# Minibinder substitutions against a Pseudomonadota thioesterase

The target was a thioesterase from Pseudomonadota.

Target sequence: MKFSLPQKKVFLHSSNITVNWGDMDALGHVNNTMYFRYMETARVNWLNSLGIKLGENNQSFIIVNAFCEFLAPLTYPQTLEIKTFISKMGNTSIDISHDLEIEDQDQKPNLIANGFVTCVWFDFKENKSASLPTVLTDLFRNLK

Starting binder: DMTLKELLERFLKRNGREAFAEQNRQFLENHGKPPELRRRAEEATVDEFVEMLVENGILKEEQ

Backbone model:
């Protein structure tokens, strides 16, 4: 489609996340803020799969922009599959997108939300942004 | 190279105070900090949150 040529987004990881009854608000739908928590969990799961421990050596990602498009309501009991993609990598930053899907009655995936986040690798001991871990830069060197 | 204050100000400008408060709360929760500190972080300005992180040994003081 467009300018958002995050069409060059590359699949990284998939996480299954269970919706809890307590995640719903009084209207019977998952509160929108919970979508960001699910996406964060998916990112943490992905980074763990690469051996990257957030906070280790006083380094972690800082979110500098986050967006979610809410396409369909989410309710308990449902299990989300959250797919994580990269669309852009700089020296200290990475643009991540997420597709949040559930299976319908026909076992076909339905997209219920999509998200976008810009993350900056940060060194808390030095109080400045830092180069991305080499595991990430090596992983993405051949993705263009 | 950007400091945490600069990054947080950017986030606040682009995403608004409610998103900023939630991010601060999640950050402290992920660091195992107690509910009182998490609630304080939700109400904090950028400067106050940075100072909280310095006071708690998470962030090196600027300058």
């Amino acid at each position: 489609m467009k300018f958002s040529l995050p069409q060059k987004k590359v699949f990284l990881h998939s996480s299954n996340i269970t919706v809890n009854w307590g995640d719903m608000d009084a209207l019977g739908h998952v509160n929108n803020t919970m979508y960001f928590r699910y996406m964060e969990t998916a990112r943490v799961n992905w980074l763990n799969s690469l051996g990257i421990k957030l906070g280790e050596n006083n380094q972690s990602f800082i979110i500098v922009n986050a967006f979610c498009e809410f396409l369909a309501p989410l309710t308990y009991p449902q299990t989300l599959e959250i797919k994580t993609f990269i669309s852009k990598m700089g020296n200290t930053s990475i643009d991540i997108s997420h597709d949040l899907e559930i299976e319908d009655q026909d076992q076909k995936p339905n997209l219920i939300a999509n998200g976008f986040v810009t993350c900056v690798w940060f060194d808390f001991k030095e109080n400045k942004s830092a180069s991305l871990p080499t595991v990430l830069t090596d992983l993405f060197r051949n993705l263009k | 190279d950007m400091t945490l204050k600069e990054l947080l100000e950017r986030f606040l400008k682009r995403n608004g105070r409610e998103a900023f408060a939630e991010q601060n709360r999640q950050f402290l929760e992920n660091h195992g900090k107690p509910p009182e500190l998490r609630r304080r972080a939700e109400e904090a300005t950028v400067d106050e949150f940075v100072e909280m992180l310095v006071e708690n040994g998470i962030l090196k003081e600027e300058q």

All structures and outcomes here were predicted computationally, and none was tested by experiment.

## Leucine in place of Ala19, alanine in place of Leu28, leucine in place of Lys33

Carrying these substitutions, the binder was predicted to bind better than the starting design, and it became the incumbent. On the binder's second helix, Ala19 had made no lasting contact, whereas Leu19 packed against target Phe36. Binder positions 28 and 33 stayed off the interface. The new hydrophobic pairing was a plausible cause, though it was not tested alone.

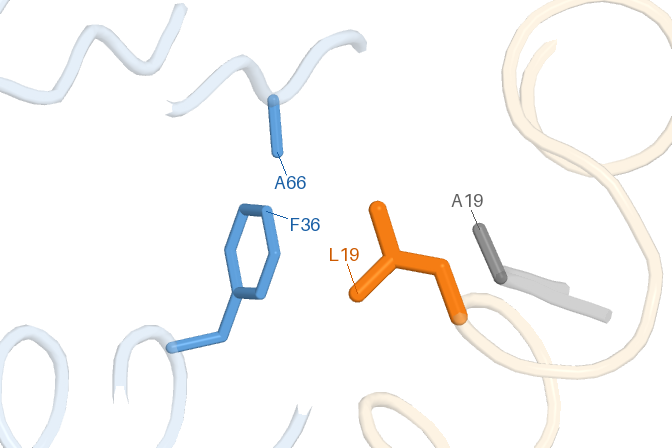
Leucine in place of binder Ala19 near target Phe36 and Ala66, with the old side chain gray, the new one orange and target residues blue. In every panel, a dashed line is a polar contact in that particular model; the text counts only contacts that most of the models share.

## Valine in place of Gln23

After this substitution, the binder was expected to bind about as before, so the incumbent stayed. Gln23, on the second helix, had only grazed target Ile63. Valine packed against it, but binder Leu7 lost target Ile62, which may have offset the gain.

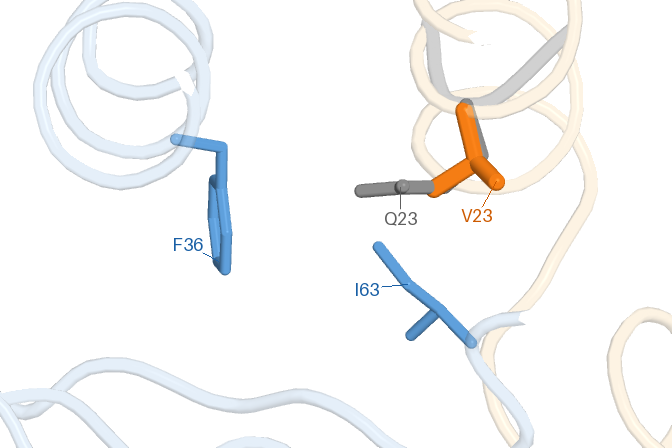
Valine in place of binder Gln23, with target Phe36 and Ile63.

## Lysine in place of Leu19

As modelled, lysine here left the binder holding the target less tightly, and it was dropped. It still lay against target Phe36 and added a hydrogen bond to the backbone of target Ala66, but binder Asn30 and His31 lost target Leu54 and Gly55. The cost of burying a charge beside an aromatic ring may have outweighed the new bond.

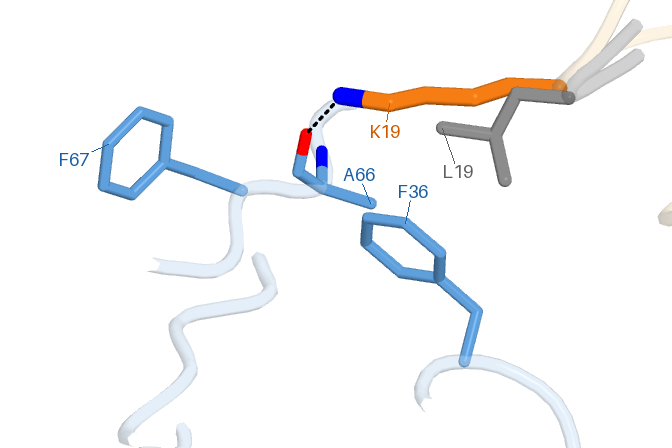
Lysine in place of binder Leu19, with target Phe36, Ala66 and Phe67.

## Threonine in place of Asp1, glutamine in place of Met2, threonine in place of Asn30

Carrying these substitutions, the binder showed improved predicted binding and became the incumbent. Its first two residues had only brushed the target. Now Thr1 packed against target Lys128, and the Gln2 backbone hydrogen-bonded to target Ser129. On the second helix, Thr30 preserved asparagine's hydrogen bond to target Glu40 and its packing on target Leu54. A better-seated N-terminus may have helped, but no single substitution could be credited.

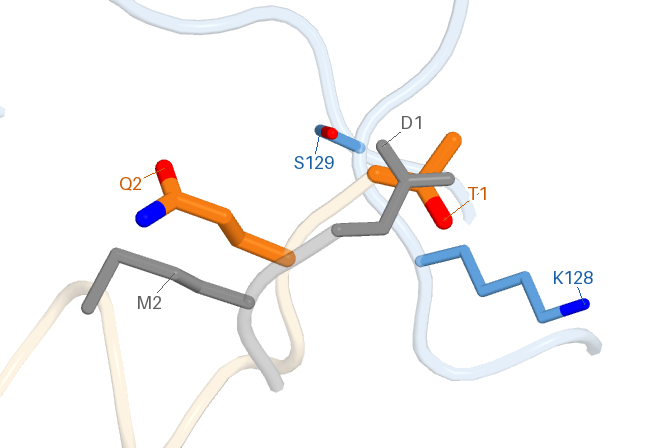
Glutamine in place of binder Met2 and threonine in place of Asp1, with target Lys128 and Ser129.

## Lysine in place of Gln26, alanine in place of Ile58, methionine in place of Leu59

After these substitutions, the binder was predicted to bind far more loosely, and the variant was discarded. In the incumbent, Gln26 on the second helix had rested against target Glu40. In the C-terminal loop, Ile58 had grazed target Phe124, and Leu59 had packed on target Phe122, Phe124 and Asn127. The variant could not be placed reliably on the target, so contacts could not explain the loss.

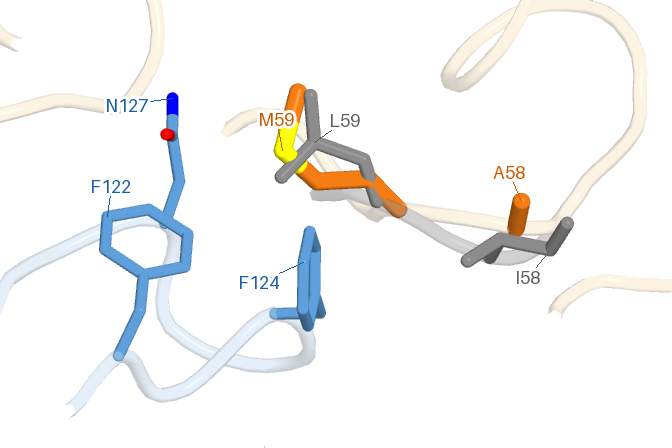
Methionine in place of binder Leu59 and alanine in place of Ile58, with target Phe122, Phe124 and Asn127.

## Glycine in place of Asn15, glutamate in place of Gln23, asparagine in place of Gln26

These substitutions were predicted to leave the binder attached far less tightly, and the incumbent stayed. Glycine gave up the hydrogen bonds from the binder's first helix to target Asn65 and the backbone of target Ala66. Glu23 no longer packed on target Ile63 and put a negative charge near target Glu40. Asn26 traded packing on that glutamate for a hydrogen bond to target Arg37. Both the lost bonds and the repulsion could have contributed.

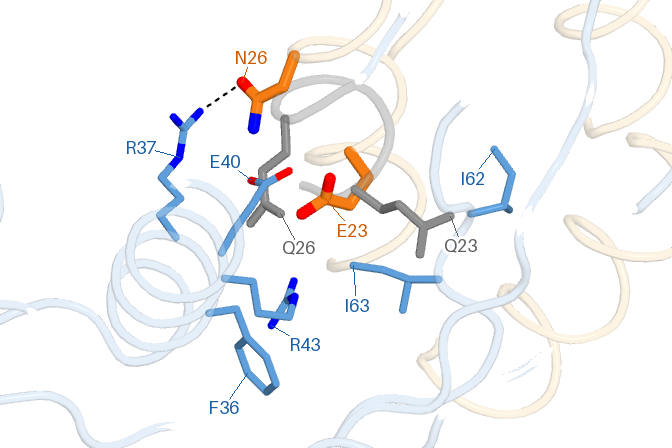
Asparagine in place of binder Gln26 and glutamate in place of Gln23, with target residues including Arg37, Glu40 and Ile63.

## Phenylalanine in place of His31

Carrying Phe31, the binder was predicted to bind better than the incumbent and replaced it. Histidine, late in the second helix, had packed against and hydrogen-bonded to target Ser60. Phenylalanine instead met target Gly55, Asn58 and Phe124, and binder Leu4 regained contact with target Phe124. This broader packing apparently outweighed the loss of hydrogen bonds to target Ser60 and, from binder Gln2, to target Ser129.

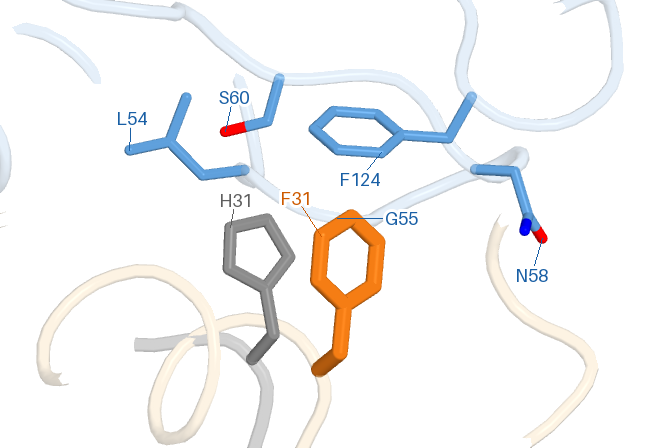
Phenylalanine in place of binder His31, with target Leu54, Gly55, Asn58, Ser60 and Phe124.

## Isoleucine in place of Phe11, arginine in place of Glu18, asparagine in place of Glu62

After these substitutions, the binder was predicted to bind more loosely, and they were not kept. Phe11, on the first helix, had lain across target Ile63, Val64 and Asn65, and the smaller isoleucine no longer reached the asparagine. Binder Arg18 packed on target Thr33, which glutamate had only skimmed, while binder position 62 remained marginal. Reduced coverage of the target strand was a possible cause.

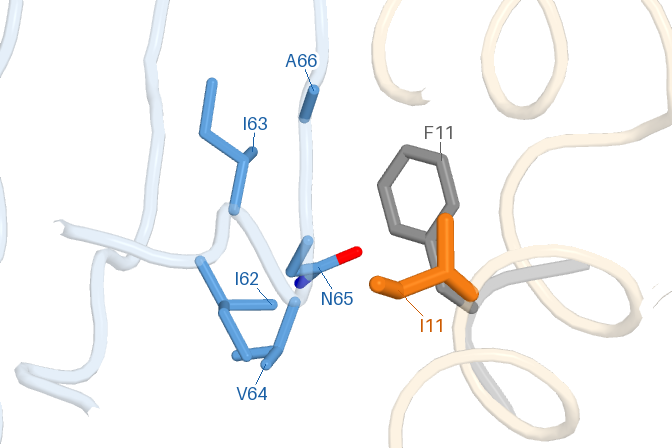
Isoleucine in place of binder Phe11, with the target strand from Ile62 to Ala66.

## Valine in place of Leu4, glutamate in place of Asn15, proline in place of Leu53

As modelled, this set left the binder holding the target much less tightly, and it was rejected. Leu4, on the first helix, had packed on target Ile62, Phe122 and Phe124. Binder Asn15 had bonded to the backbone of target Ala66, and binder Leu53 had touched target Phe124. No dependable bound structure emerged. Proline could have disrupted the binder's fourth helix, but that remained conjecture.

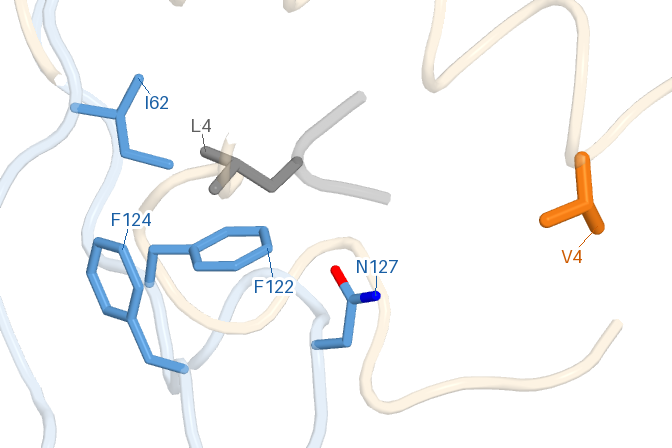
Valine in place of binder Leu4, with the variant laid onto the earlier design's pose beside target Ile62, Phe122, Phe124 and Asn127.

## Proline in place of Leu59

Carrying Pro59, the binder had weaker predicted binding than the incumbent, which stayed. Leucine had packed on target Phe124 and Asn127, whereas proline met target Asn58, Phe124 and Lys125. The C-terminal loop gained polar contacts, including a salt bridge from binder Glu62 to target Lys125, but binder Leu4, Phe31 and Leu53 all lost some packing. The rigid ring may have shifted the loop at its neighbors' expense.

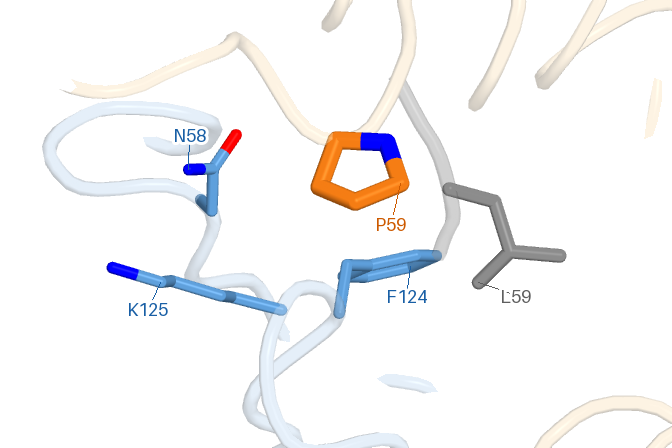
Proline in place of binder Leu59, with the old binder laid onto the new pose beside target Asn58, Phe124 and Lys125.

## Glutamate in place of Gln23, tryptophan in place of Phe27, tyrosine in place of Phe31

After these substitutions on the second helix, the binder was expected to bind far more loosely, and they were dropped. Glu23 lost glutamine's packing and backbone-directed hydrogen bond at target Ile63. Trp27 kept target Phe124 but lost target Ile62, and Tyr31 only skimmed target Gly55 and Ser60. The larger rings may have fitted poorly, though glutamate could equally have been responsible.

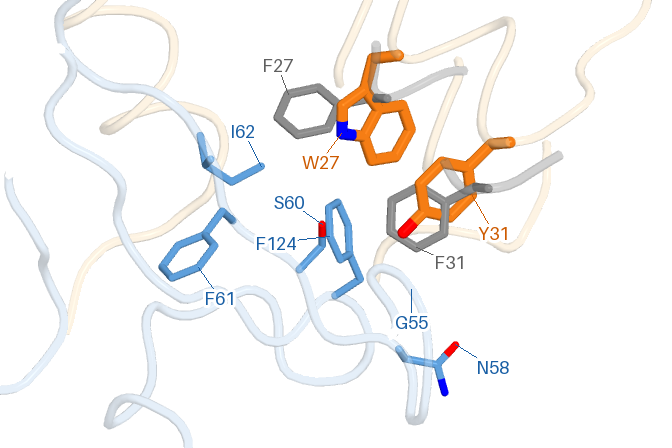
Tyrosine in place of binder Phe31 and tryptophan in place of Phe27, with target residues including Gly55, Ser60, Ile62 and Phe124.

## Isoleucine in place of Leu4, phenylalanine in place of Ile58, lysine in place of Leu59

These substitutions were predicted to leave the binder attached much less tightly, and the incumbent stayed. Binder Ile4 kept leucine's contacts, and Phe58 still packed on target Phe124. Lys59, however, left target Phe124 and Asn127 for target Lys125 and Glu126, and binder Lys60 lost its backbone hydrogen bond to target Phe124. This suggested that the C-terminal loop had slipped without a hydrophobic anchor.

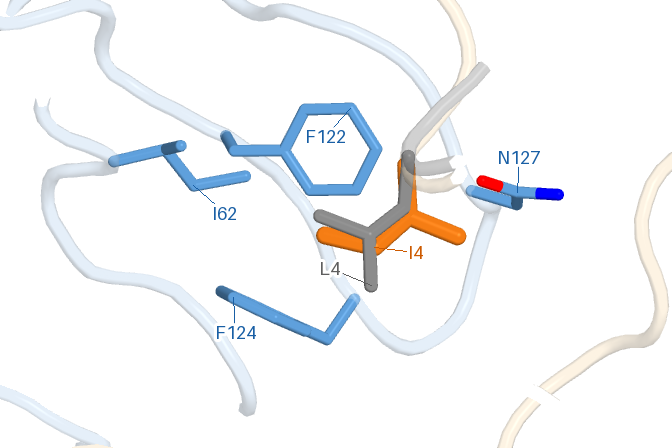
Isoleucine in place of binder Leu4, with target Ile62, Phe122, Phe124 and Asn127.

## Lysine in place of Arg25, alanine in place of Phe27, glutamate in place of Lys60

Carrying these substitutions, the binder was predicted to be greatly impaired relative to the incumbent, and it was set aside. Lys25 lost arginine's salt bridge to target Glu40 yet stayed near the positive target Arg37. Ala27 gave up the packing on target Ile62 and Phe124. Binder Glu60 retained the backbone bond to target Phe124 but lost the salt bridge to target Glu126. These losses may have added up.

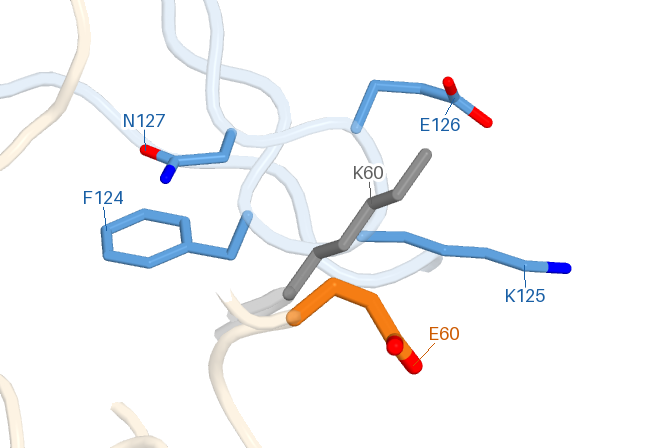
Glutamate in place of binder Lys60, with target Phe124, Lys125, Glu126 and Asn127.

## Glutamate in place of Thr3, leucine in place of Arg25, alanine in place of Glu42

After these substitutions, the binder was predicted to bind more loosely, so none was kept. Near the N-terminus, Glu3 exchanged packing on target Asn127 for contacts with target Phe122 and Lys128 and hydrogen bonds to target Ser129. Leu25 lost arginine's contacts with target Arg37 and Glu40, and binder Lys60 lost its bond to target Asn127. Position 42, on the third helix, never engaged the target. The contacts pointed to no clear cause.

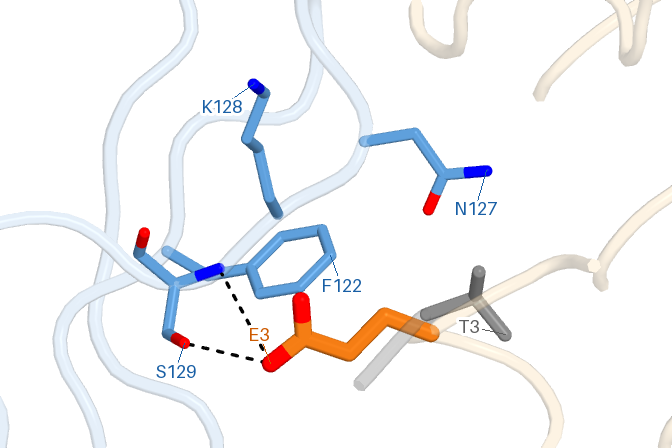
Glutamate in place of binder Thr3, with target Phe122, Asn127, Lys128 and Ser129.

## Methionine in place of Arg14, histidine in place of Arg25, alanine in place of Phe27

As modelled, this combination left the binder holding the target less tightly, and it was discarded. Position 14, on the first helix, only brushed target Asn65 with either side chain. Neither His25 nor Ala27 kept a stable contact. Uncovering target Ile62 and Phe124 was again a plausible cost, although alanine was never tested alone.

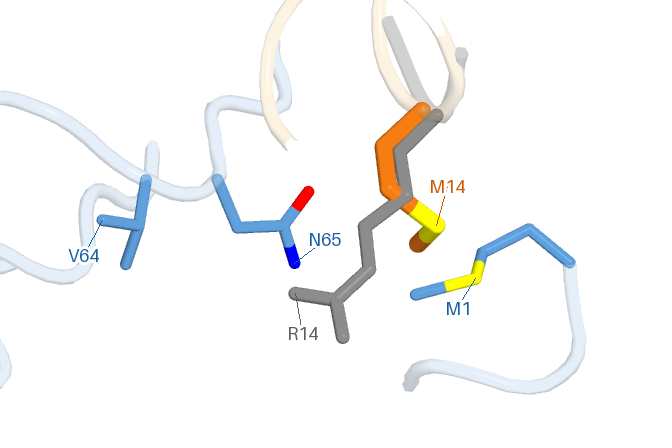
Methionine in place of binder Arg14, with target Met1, Val64 and Asn65.

## Serine in place of Thr1, isoleucine in place of Phe27

Carrying these substitutions, the binder was predicted to improve on the incumbent and took its place. Ser1, like threonine, made only glancing contact near target Lys128. Ile27 packed on target Ile62 and Phe124 just as phenylalanine had, so an aromatic ring seemed unnecessary there. The contacts did not account for the gain.

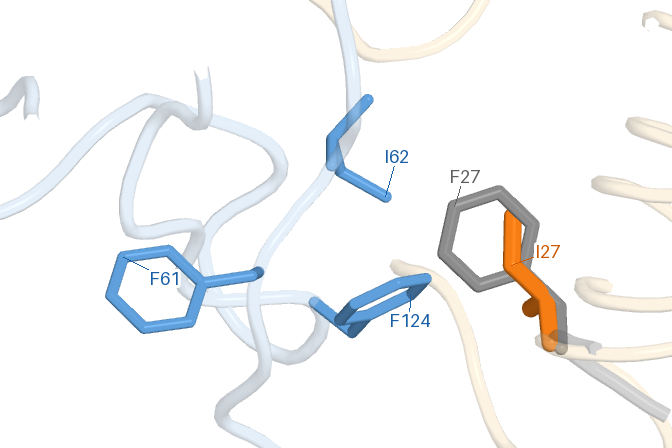
Isoleucine in place of binder Phe27, with target Phe61, Ile62 and Phe124.

## Arginine in place of Phe31

After this substitution, the binder was expected to bind much as before, and Phe31 was retained. Arginine kept the packing on target Phe124 and replaced that on target Gly55 and Asn58 with hydrogen bonds to the backbone of target Leu54 and Asn57. Its long stem and polar tip apparently made up for the ring.

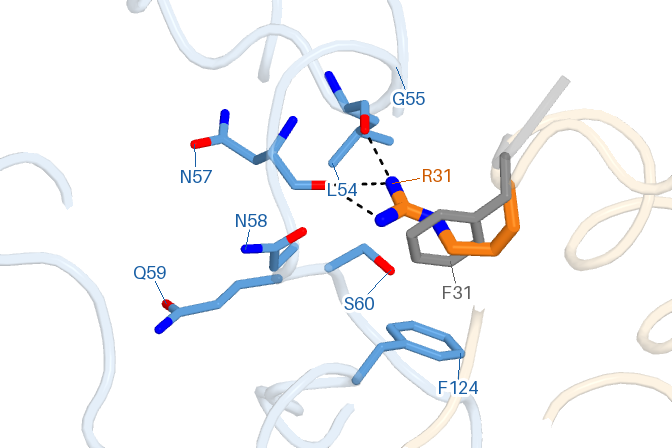
Arginine in place of binder Phe31, with target residues including Leu54, Asn57 and Phe124.

## Serine in place of Arg25, histidine in place of Gln26

These substitutions were predicted to leave the binder holding the target about as tightly, and the incumbent stayed. Ser25 shed both the salt bridge to target Glu40 and the like-charge approach to target Arg37, effects that may have cancelled. His26 still packed on target Glu40, without glutamine's hydrogen bond. Binder Arg25 thus looked dispensable, making it a weaker suspect in the earlier losses.

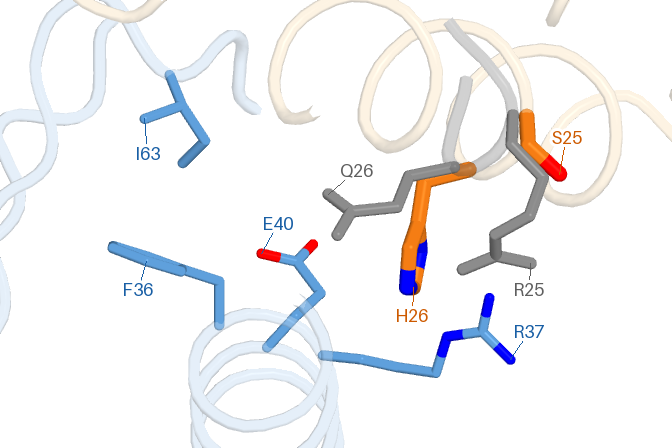
Histidine in place of binder Gln26 and serine in place of Arg25, with target Phe36, Arg37, Glu40 and Ile63.

## Tyrosine in place of Glu22

Carrying Tyr22, the binder was essentially unchanged in predicted binding, and the substitution was not adopted. Glutamate, on the second helix, had formed a salt bridge with target Arg37 while sitting near the negative target Glu40. Tyrosine packed on both and hydrogen-bonded to target Glu40, seemingly an even trade.

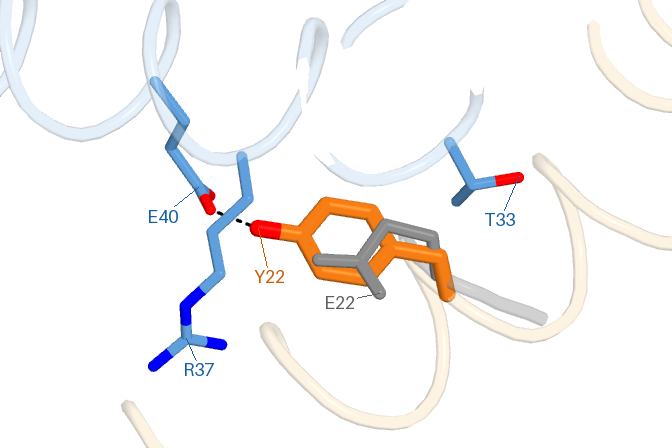
Tyrosine in place of binder Glu22, with target Thr33, Arg37 and Glu40.

## The resulting design

The best design was the variant that introduced Ser1 and Ile27, and it also carried Gln2, Leu19, Ala28, Thr30, Phe31 and Leu33. It was predicted to bind far better than the starting binder, with a confidently modelled interface.

Final binder: SQTLKELLERFLKRNGRELFAEQNRQIAETFGLPPELRRRAEEATVDEFVEMLVENGILKEEQ

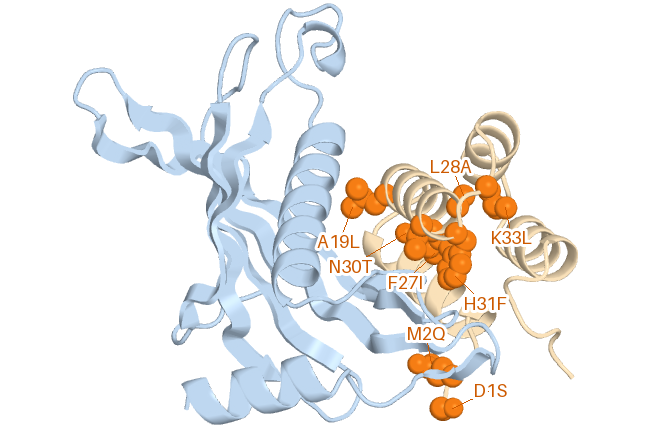
The whole final complex, with the target pale blue, the binder pale orange and side chains that differ from the start as orange spheres.

## What the predictions favored

The predictions favored hydrophobic cover for target Ile62, Phe122 and Phe124, shared among binder Leu4, Leu7, Ile27, Phe31, Ile58 and Leu59. Position 27 did best with a medium-sized nonpolar side chain, and position 31 accepted phenylalanine or arginine, either able to reach target Phe124. Binder Phe11 spanned the target strand from Ile63 to Ala66, and leucine at binder position 19 suited target Phe36.

Polar contacts surrounded this core. Binder Asn15 and Gln23 bonded to the backbone of the target strand, though valine also served at position 23. Binder Lys60 paired with the backbone of target Phe124 and formed a salt bridge with target Glu126. Binder positions 22, 25 and 26, facing the opposite charges of target Arg37 and Glu40, tolerated uncharged replacements.

The predictions disfavored lysine at binder position 19 and proline at 59, each tested alone. Glutamate at 23, alanine or tryptophan at 27, and replacements of binder Phe11, Asn15 or Lys60 appeared only in multiple substitutions with weaker predicted binding, so the case against each was less certain.